User: The target is a bacterial dinitrogenase iron-molybdenum cofactor biosynthesis domain-containing protein: MAKIRIAIPSNGEGGLDGTRAGHFGHCDVFTFIDAEDGKIIEVSTTENLEHIQGGCMVPVNLLAEHKVNALVVGGIGMRPLMGFKQVGIEVYHDAERMDIRPVVEDMLAGKLQLISNDQVCGGGQQ

The starting antibody Fv is: VH: EVQLVQSGAEVKKPGSSVKVSCKASGGNFRFYQLSWVRQAPGQGLEWMGVIIPYDGETDYAQKFQGRVTITADESTSTAYMELSSLRSEDTAVYYCARMYTPPYPDDFSYWGQGTLVTVSS VL: NFMLTQPHSVSESPGKTVTISCTRSSGSIETYRVQWYQQRPGSAPTTVIYRNSNRPSGVPDRFSGSIDSSSNSASLTISGLKTEDEADYYCQSTGSSGLIHVFGGGTKLTVL

Where do they meet?

Advisor: Mainly at the target's E105 to A109 helix and the following loop, through L114. Numbering is sequential along each chain; antibody residues are marked heavy or light, and the rest are the target's. Heavy F31 and heavy Y54 lie on the helix, while heavy CDR3 reaches I4 and Y92. Heavy D55 and heavy E57 pair with K111, and light R33 and light R51 with E90. All structures and outcomes here are computed, so experiments might show something different.

User: What does heavy P103->W do?

Advisor: This CDR3 proline nestles against I4, Y92 and M107. The swap is predicted to destabilize the complex. Tryptophan reaches A2, K3, D37 and L108, but the pose shifts, and both it and heavy P102 lose Y92. The large ring probably cannot fit where proline sits.

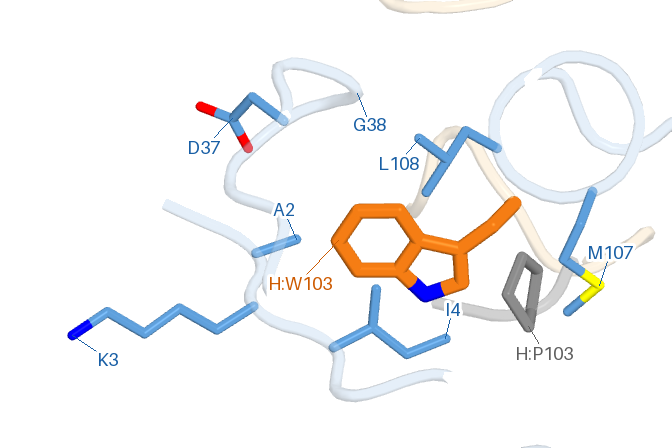
Heavy P103->W, old side chain gray and new orange, with target residues including I4, D37 and M107 in blue. Throughout, dashed lines are the polar contacts of just the one model drawn; the text counts only contacts that most of the models share.

User: And light G98->P?

Advisor: The glycine, in light CDR3, only grazes G110 and Q113. Proline is predicted to stabilize the complex, so this design becomes the parent, the base for further swaps. The ring rests on G110, K111 and Q113, while light T94 and the light G95 backbone gain hydrogen bonds to Q113. Proline may both add surface and stiffen the loop.

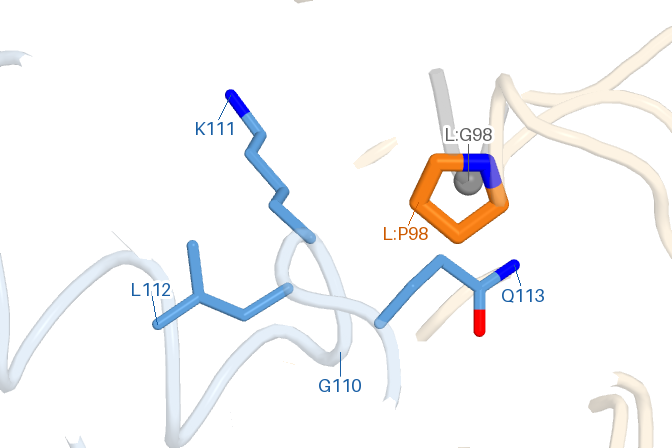
Light G98->P beside target G110, K111, L112 and Q113.

User: What about light S97->M next door?

Advisor: Serine here just brushes Q113. This design is predicted to destabilize the complex. Methionine adds no real contact, and the bond from light T94 to Q113 is among those lost. A long, greasy side chain likely has nowhere to bury itself here.

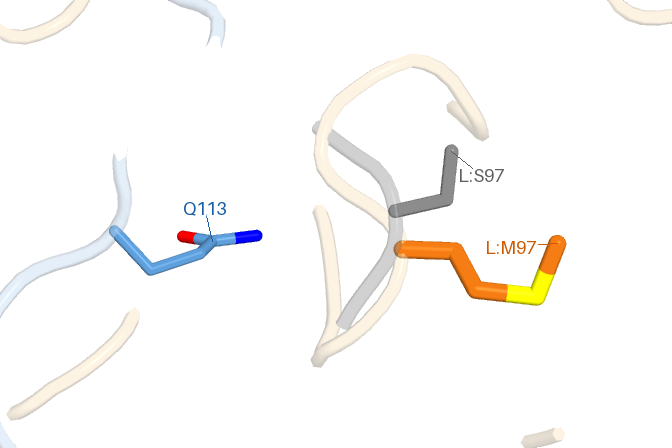
Light S97->M near target Q113.

User: How does heavy F31->W/light P98->I fare?

Advisor: In the parent, the CDR1 phenylalanine touches G38 and A109, and the proline lies along G110, K111 and Q113. Together the swaps are predicted to destabilize the complex. Tryptophan adds E105, L108 and a hydrogen bond to the G38 backbone, while isoleucine trades G110 for L112. Losing proline's rigidity may outweigh those gains, but neither swap is tested alone.

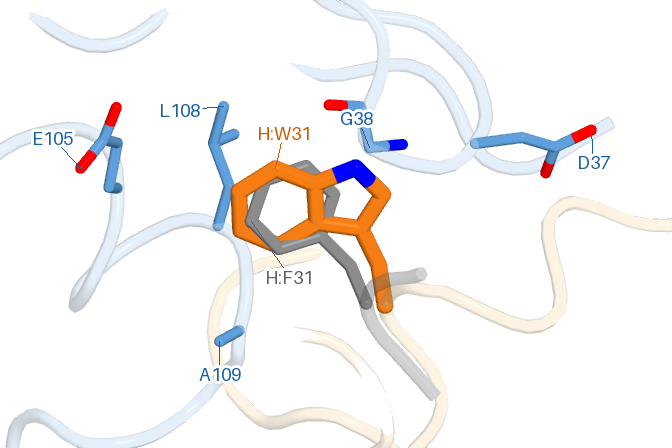
Heavy F31->W with target G38, E105, L108 and A109.

User: And light G95->E/S97->P?

Advisor: The glycine backbone hydrogen-bonds to Q113, which the serine skims. The pair is predicted to destabilize the complex. Neither new residue keeps a lasting contact with the target. Either could bend light CDR3 away from Q113, since both restrict the shapes a backbone can take.

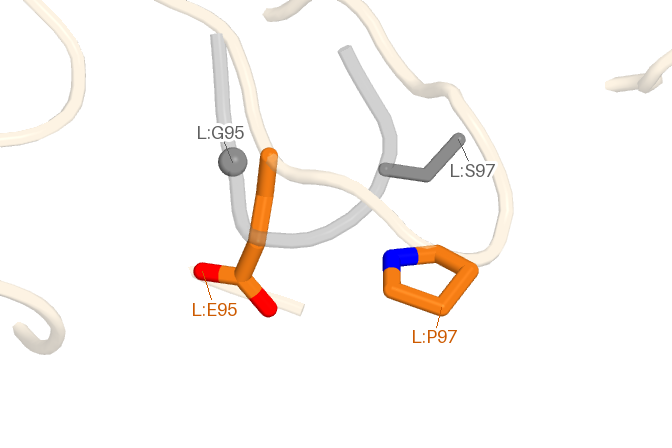
Light G95->E/S97->P, with no target residue near enough to draw.

User: What happens with light R51->N?

Advisor: This CDR2 arginine forms a salt bridge with E90. Predicted stability stays about the same, and the parent is kept. Asparagine makes no consistent contact, so the bridge seems dispensable, perhaps because light R33 still pairs with E90.

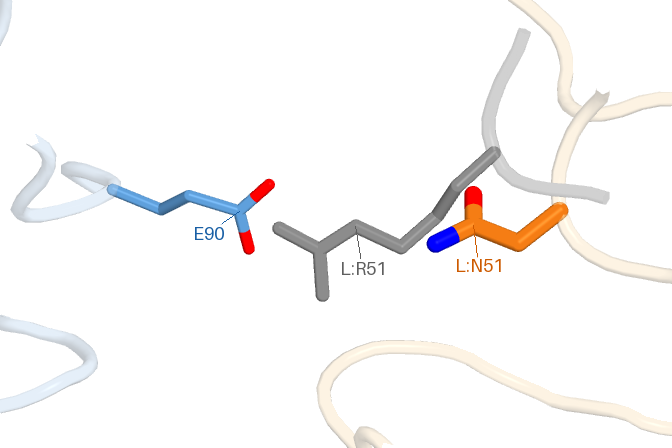
Light R51->N near target E90.

User: What about heavy Y104->H?

Advisor: In the parent, this CDR3 tyrosine touches A2, I4 and L108 and hydrogen-bonds to the L108 backbone. The swap is predicted to make little difference and is not carried forward. Histidine gives up A2 but keeps the rest, so a smaller polar ring appears to serve equally well.

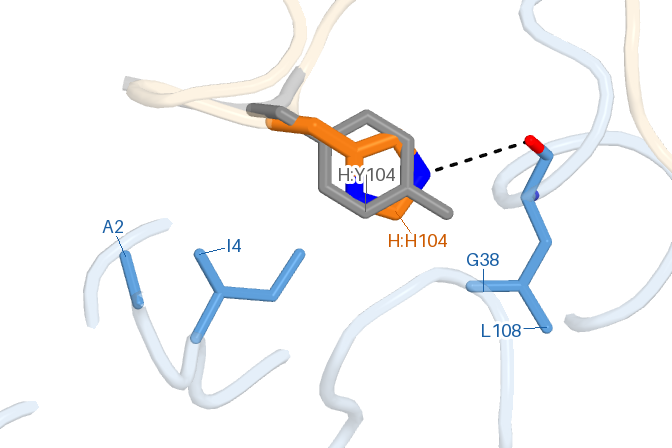
Heavy Y104->H with target A2, I4, G38 and L108.

User: And light R33->H?

Advisor: This CDR1 arginine makes a salt bridge to E90 and leans on L114. The complex is predicted to be about as stable as before, so the parent stands. Histidine hydrogen-bonds to E90 and still meets L114, suggesting that a full positive charge is unnecessary.

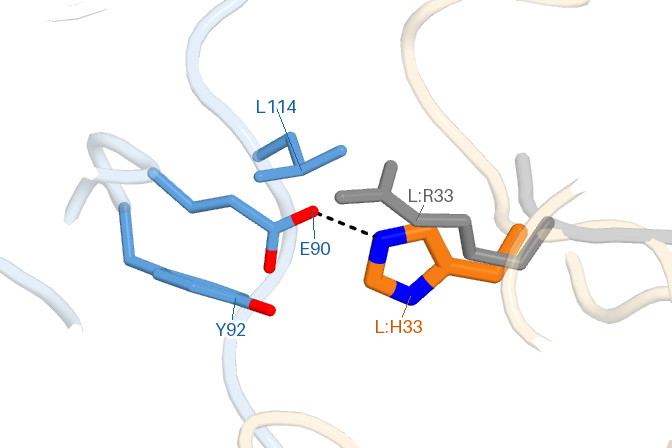
Light R33->H with target E90, Y92 and L114.

User: How does light R33->T compare?

Advisor: It replaces the same arginine, with its contacts to E90 and L114. Threonine is predicted to destabilize the complex. It holds neither partner, probably because it is too short. Taken with histidine, this suggests that reaching the target matters more here than charge.

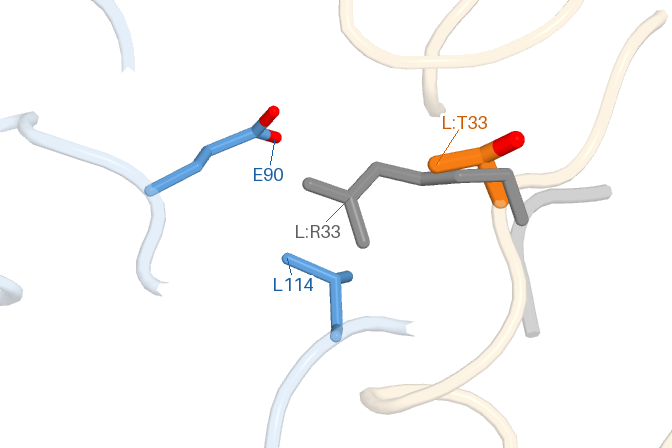
Light R33->T with target E90 and L114.

User: What does heavy Y104->T do?

Advisor: The tyrosine again starts against A2, I4 and L108, bonded to the L108 backbone. The prediction is essentially unchanged, as is the parent. Threonine retains only a faint touch on I4. The ring may contribute little, or new contacts from heavy CDR1 to G38 and E105 may offset its loss.

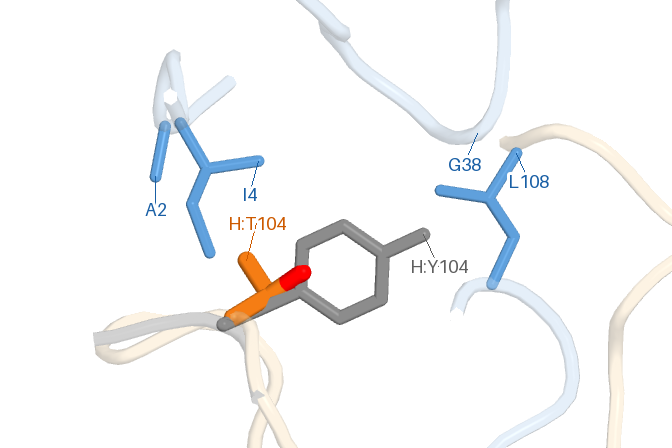
Heavy Y104->T with target A2, I4, G38 and L108.

User: And light T31->Q?

Advisor: This CDR1 threonine sits at the fringe of Q113, L114 and S116. The swap is predicted to be neutral and is not kept. Glutamine hydrogen-bonds to the L114 backbone and lies against L114 and S116. Contacts with G110 and Q113 are lost elsewhere, which may cancel the gain.

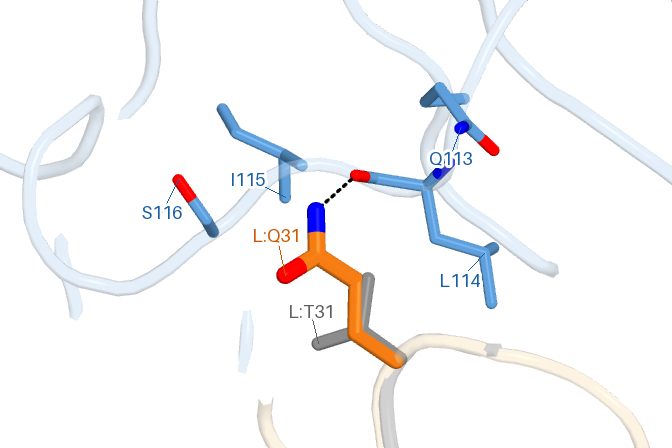
Light T31->Q beside target Q113, L114, I115 and S116.

User: What about heavy T101->P?

Advisor: In the parent, this CDR3 threonine rests on G110. Proline is predicted neither to stabilize nor to destabilize the complex, and the parent stays. Its contact with G110 is marginal, so close packing at this position seems to matter little.

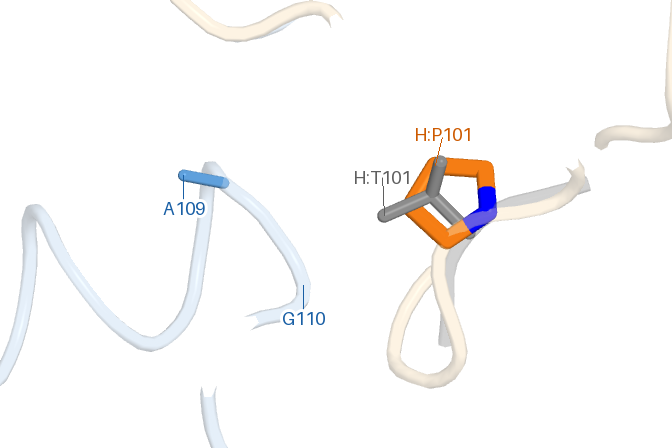
Heavy T101->P near target A109 and G110.

User: How does heavy F31->Y/P105->S fare?

Advisor: The phenylalanine touches G38 and A109, and the CDR3 proline touches I4. This design is predicted to stabilize the complex and becomes the parent. Tyrosine lies across E105, L108 and A109 and hydrogen-bonds to E105, which also gains a salt bridge from heavy R30. Serine lets go of I4. A ring bearing a hydroxyl plausibly suits this partly acidic, partly nonpolar helix, but the swaps come together, so neither can take the credit alone.

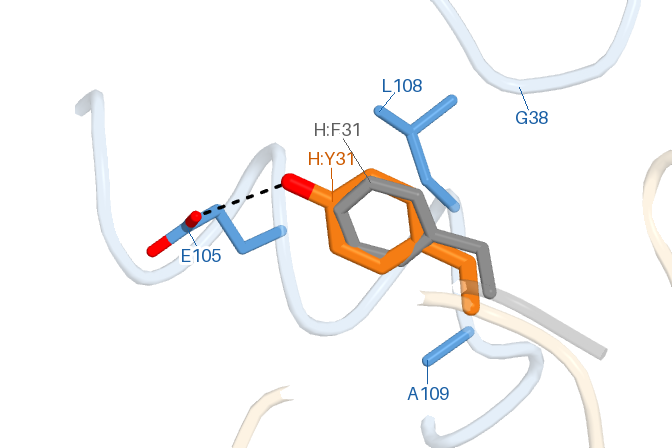
Heavy F31->Y with target G38, E105, L108 and A109.

User: And heavy N28->H/light E30->L?

Advisor: Both sit in CDR1 loops. The asparagine lies on G38 and hydrogen-bonds to its backbone, while the glutamate scarcely reaches L114. The combination is predicted to destabilize the complex. Histidine touches G38 and K39 without the hydrogen bond, leucine finds no lasting partner, and light L99 loses K111. The missing bond may be responsible, though the two effects cannot be separated.

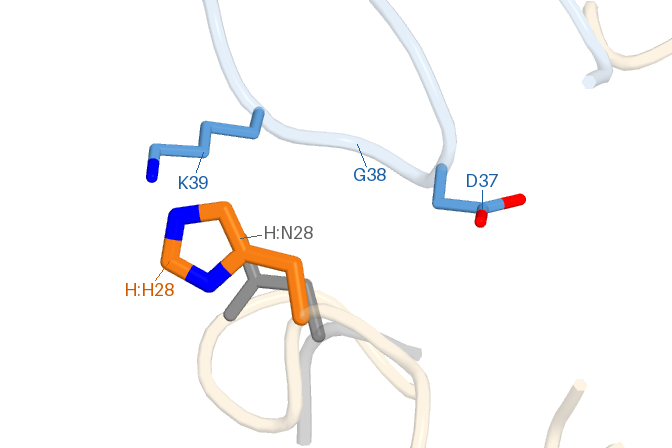
Heavy N28->H beside target D37, G38 and K39.

User: What happens with heavy I52->V?

Advisor: This CDR2 isoleucine sits against A109 and K111. Valine is predicted to stabilize the complex, giving a new parent. It keeps only K111, while heavy N28 gains K39 and heavy Y104 loses I4. These contacts do not readily explain the improvement.

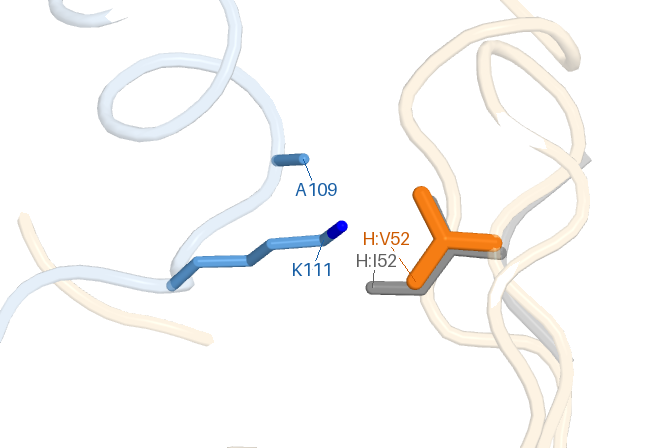
Heavy I52->V with target A109 and K111.

User: Which design comes out best overall?

Advisor: The one carrying light G98->P and heavy F31->Y/I52->V/P105->S, which is predicted to form a far more stable complex than the start, with a confidently modelled interface.

Its sequence is: VH: EVQLVQSGAEVKKPGSSVKVSCKASGGNFRYYQLSWVRQAPGQGLEWMGVIVPYDGETDYAQKFQGRVTITADESTSTAYMELSSLRSEDTAVYYCARMYTPPYSDDFSYWGQGTLVTVSS VL: NFMLTQPHSVSESPGKTVTISCTRSSGSIETYRVQWYQQRPGSAPTTVIYRNSNRPSGVPDRFSGSIDSSSNSASLTISGLKTEDEADYYCQSTGSSPLIHVFGGGTKLTVL

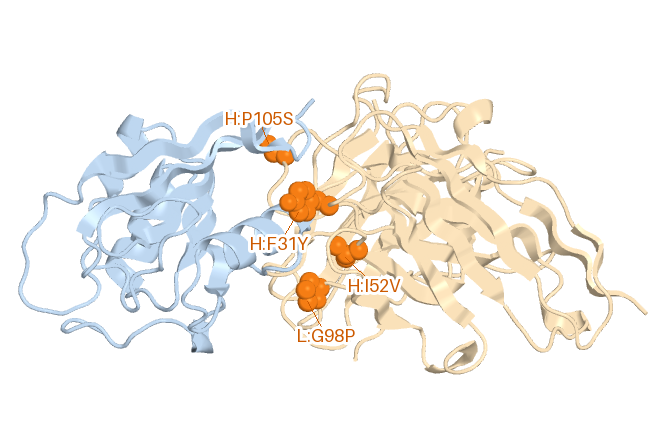
The whole final complex, target pale blue and antibody pale orange, with side chains that differ from the start as orange spheres.

User: So what does this target want from a binder?

Advisor: Along the helix, the predictions favor aromatic rings that can hydrogen-bond: heavy Y31 to E105 and heavy Y54 to D106, with heavy R30 adding a salt bridge to E105. Polar side chains hold exposed backbone, heavy Q33 at A109 and G110 and heavy N28 at G38. Around K111, the favored design has the acids heavy D55 and heavy E57 and the small nonpolar heavy V52. Several of these positions are never varied, so their roles rest on modelled contacts alone.

The predictions also favor compact prolines, heavy P103 against I4, Y92 and M107 and light P98 against K111 and Q113. Light position 33 does best with a side chain that reaches E90, such as arginine or histidine. Heavy positions 101 and 104 and light positions 31 and 51 tolerate the swaps tried.

They argue against a bulky ring at heavy 103, a short side chain at light 33 and methionine at light 97, and more tentatively against disturbing light CDR3 where it meets Q113.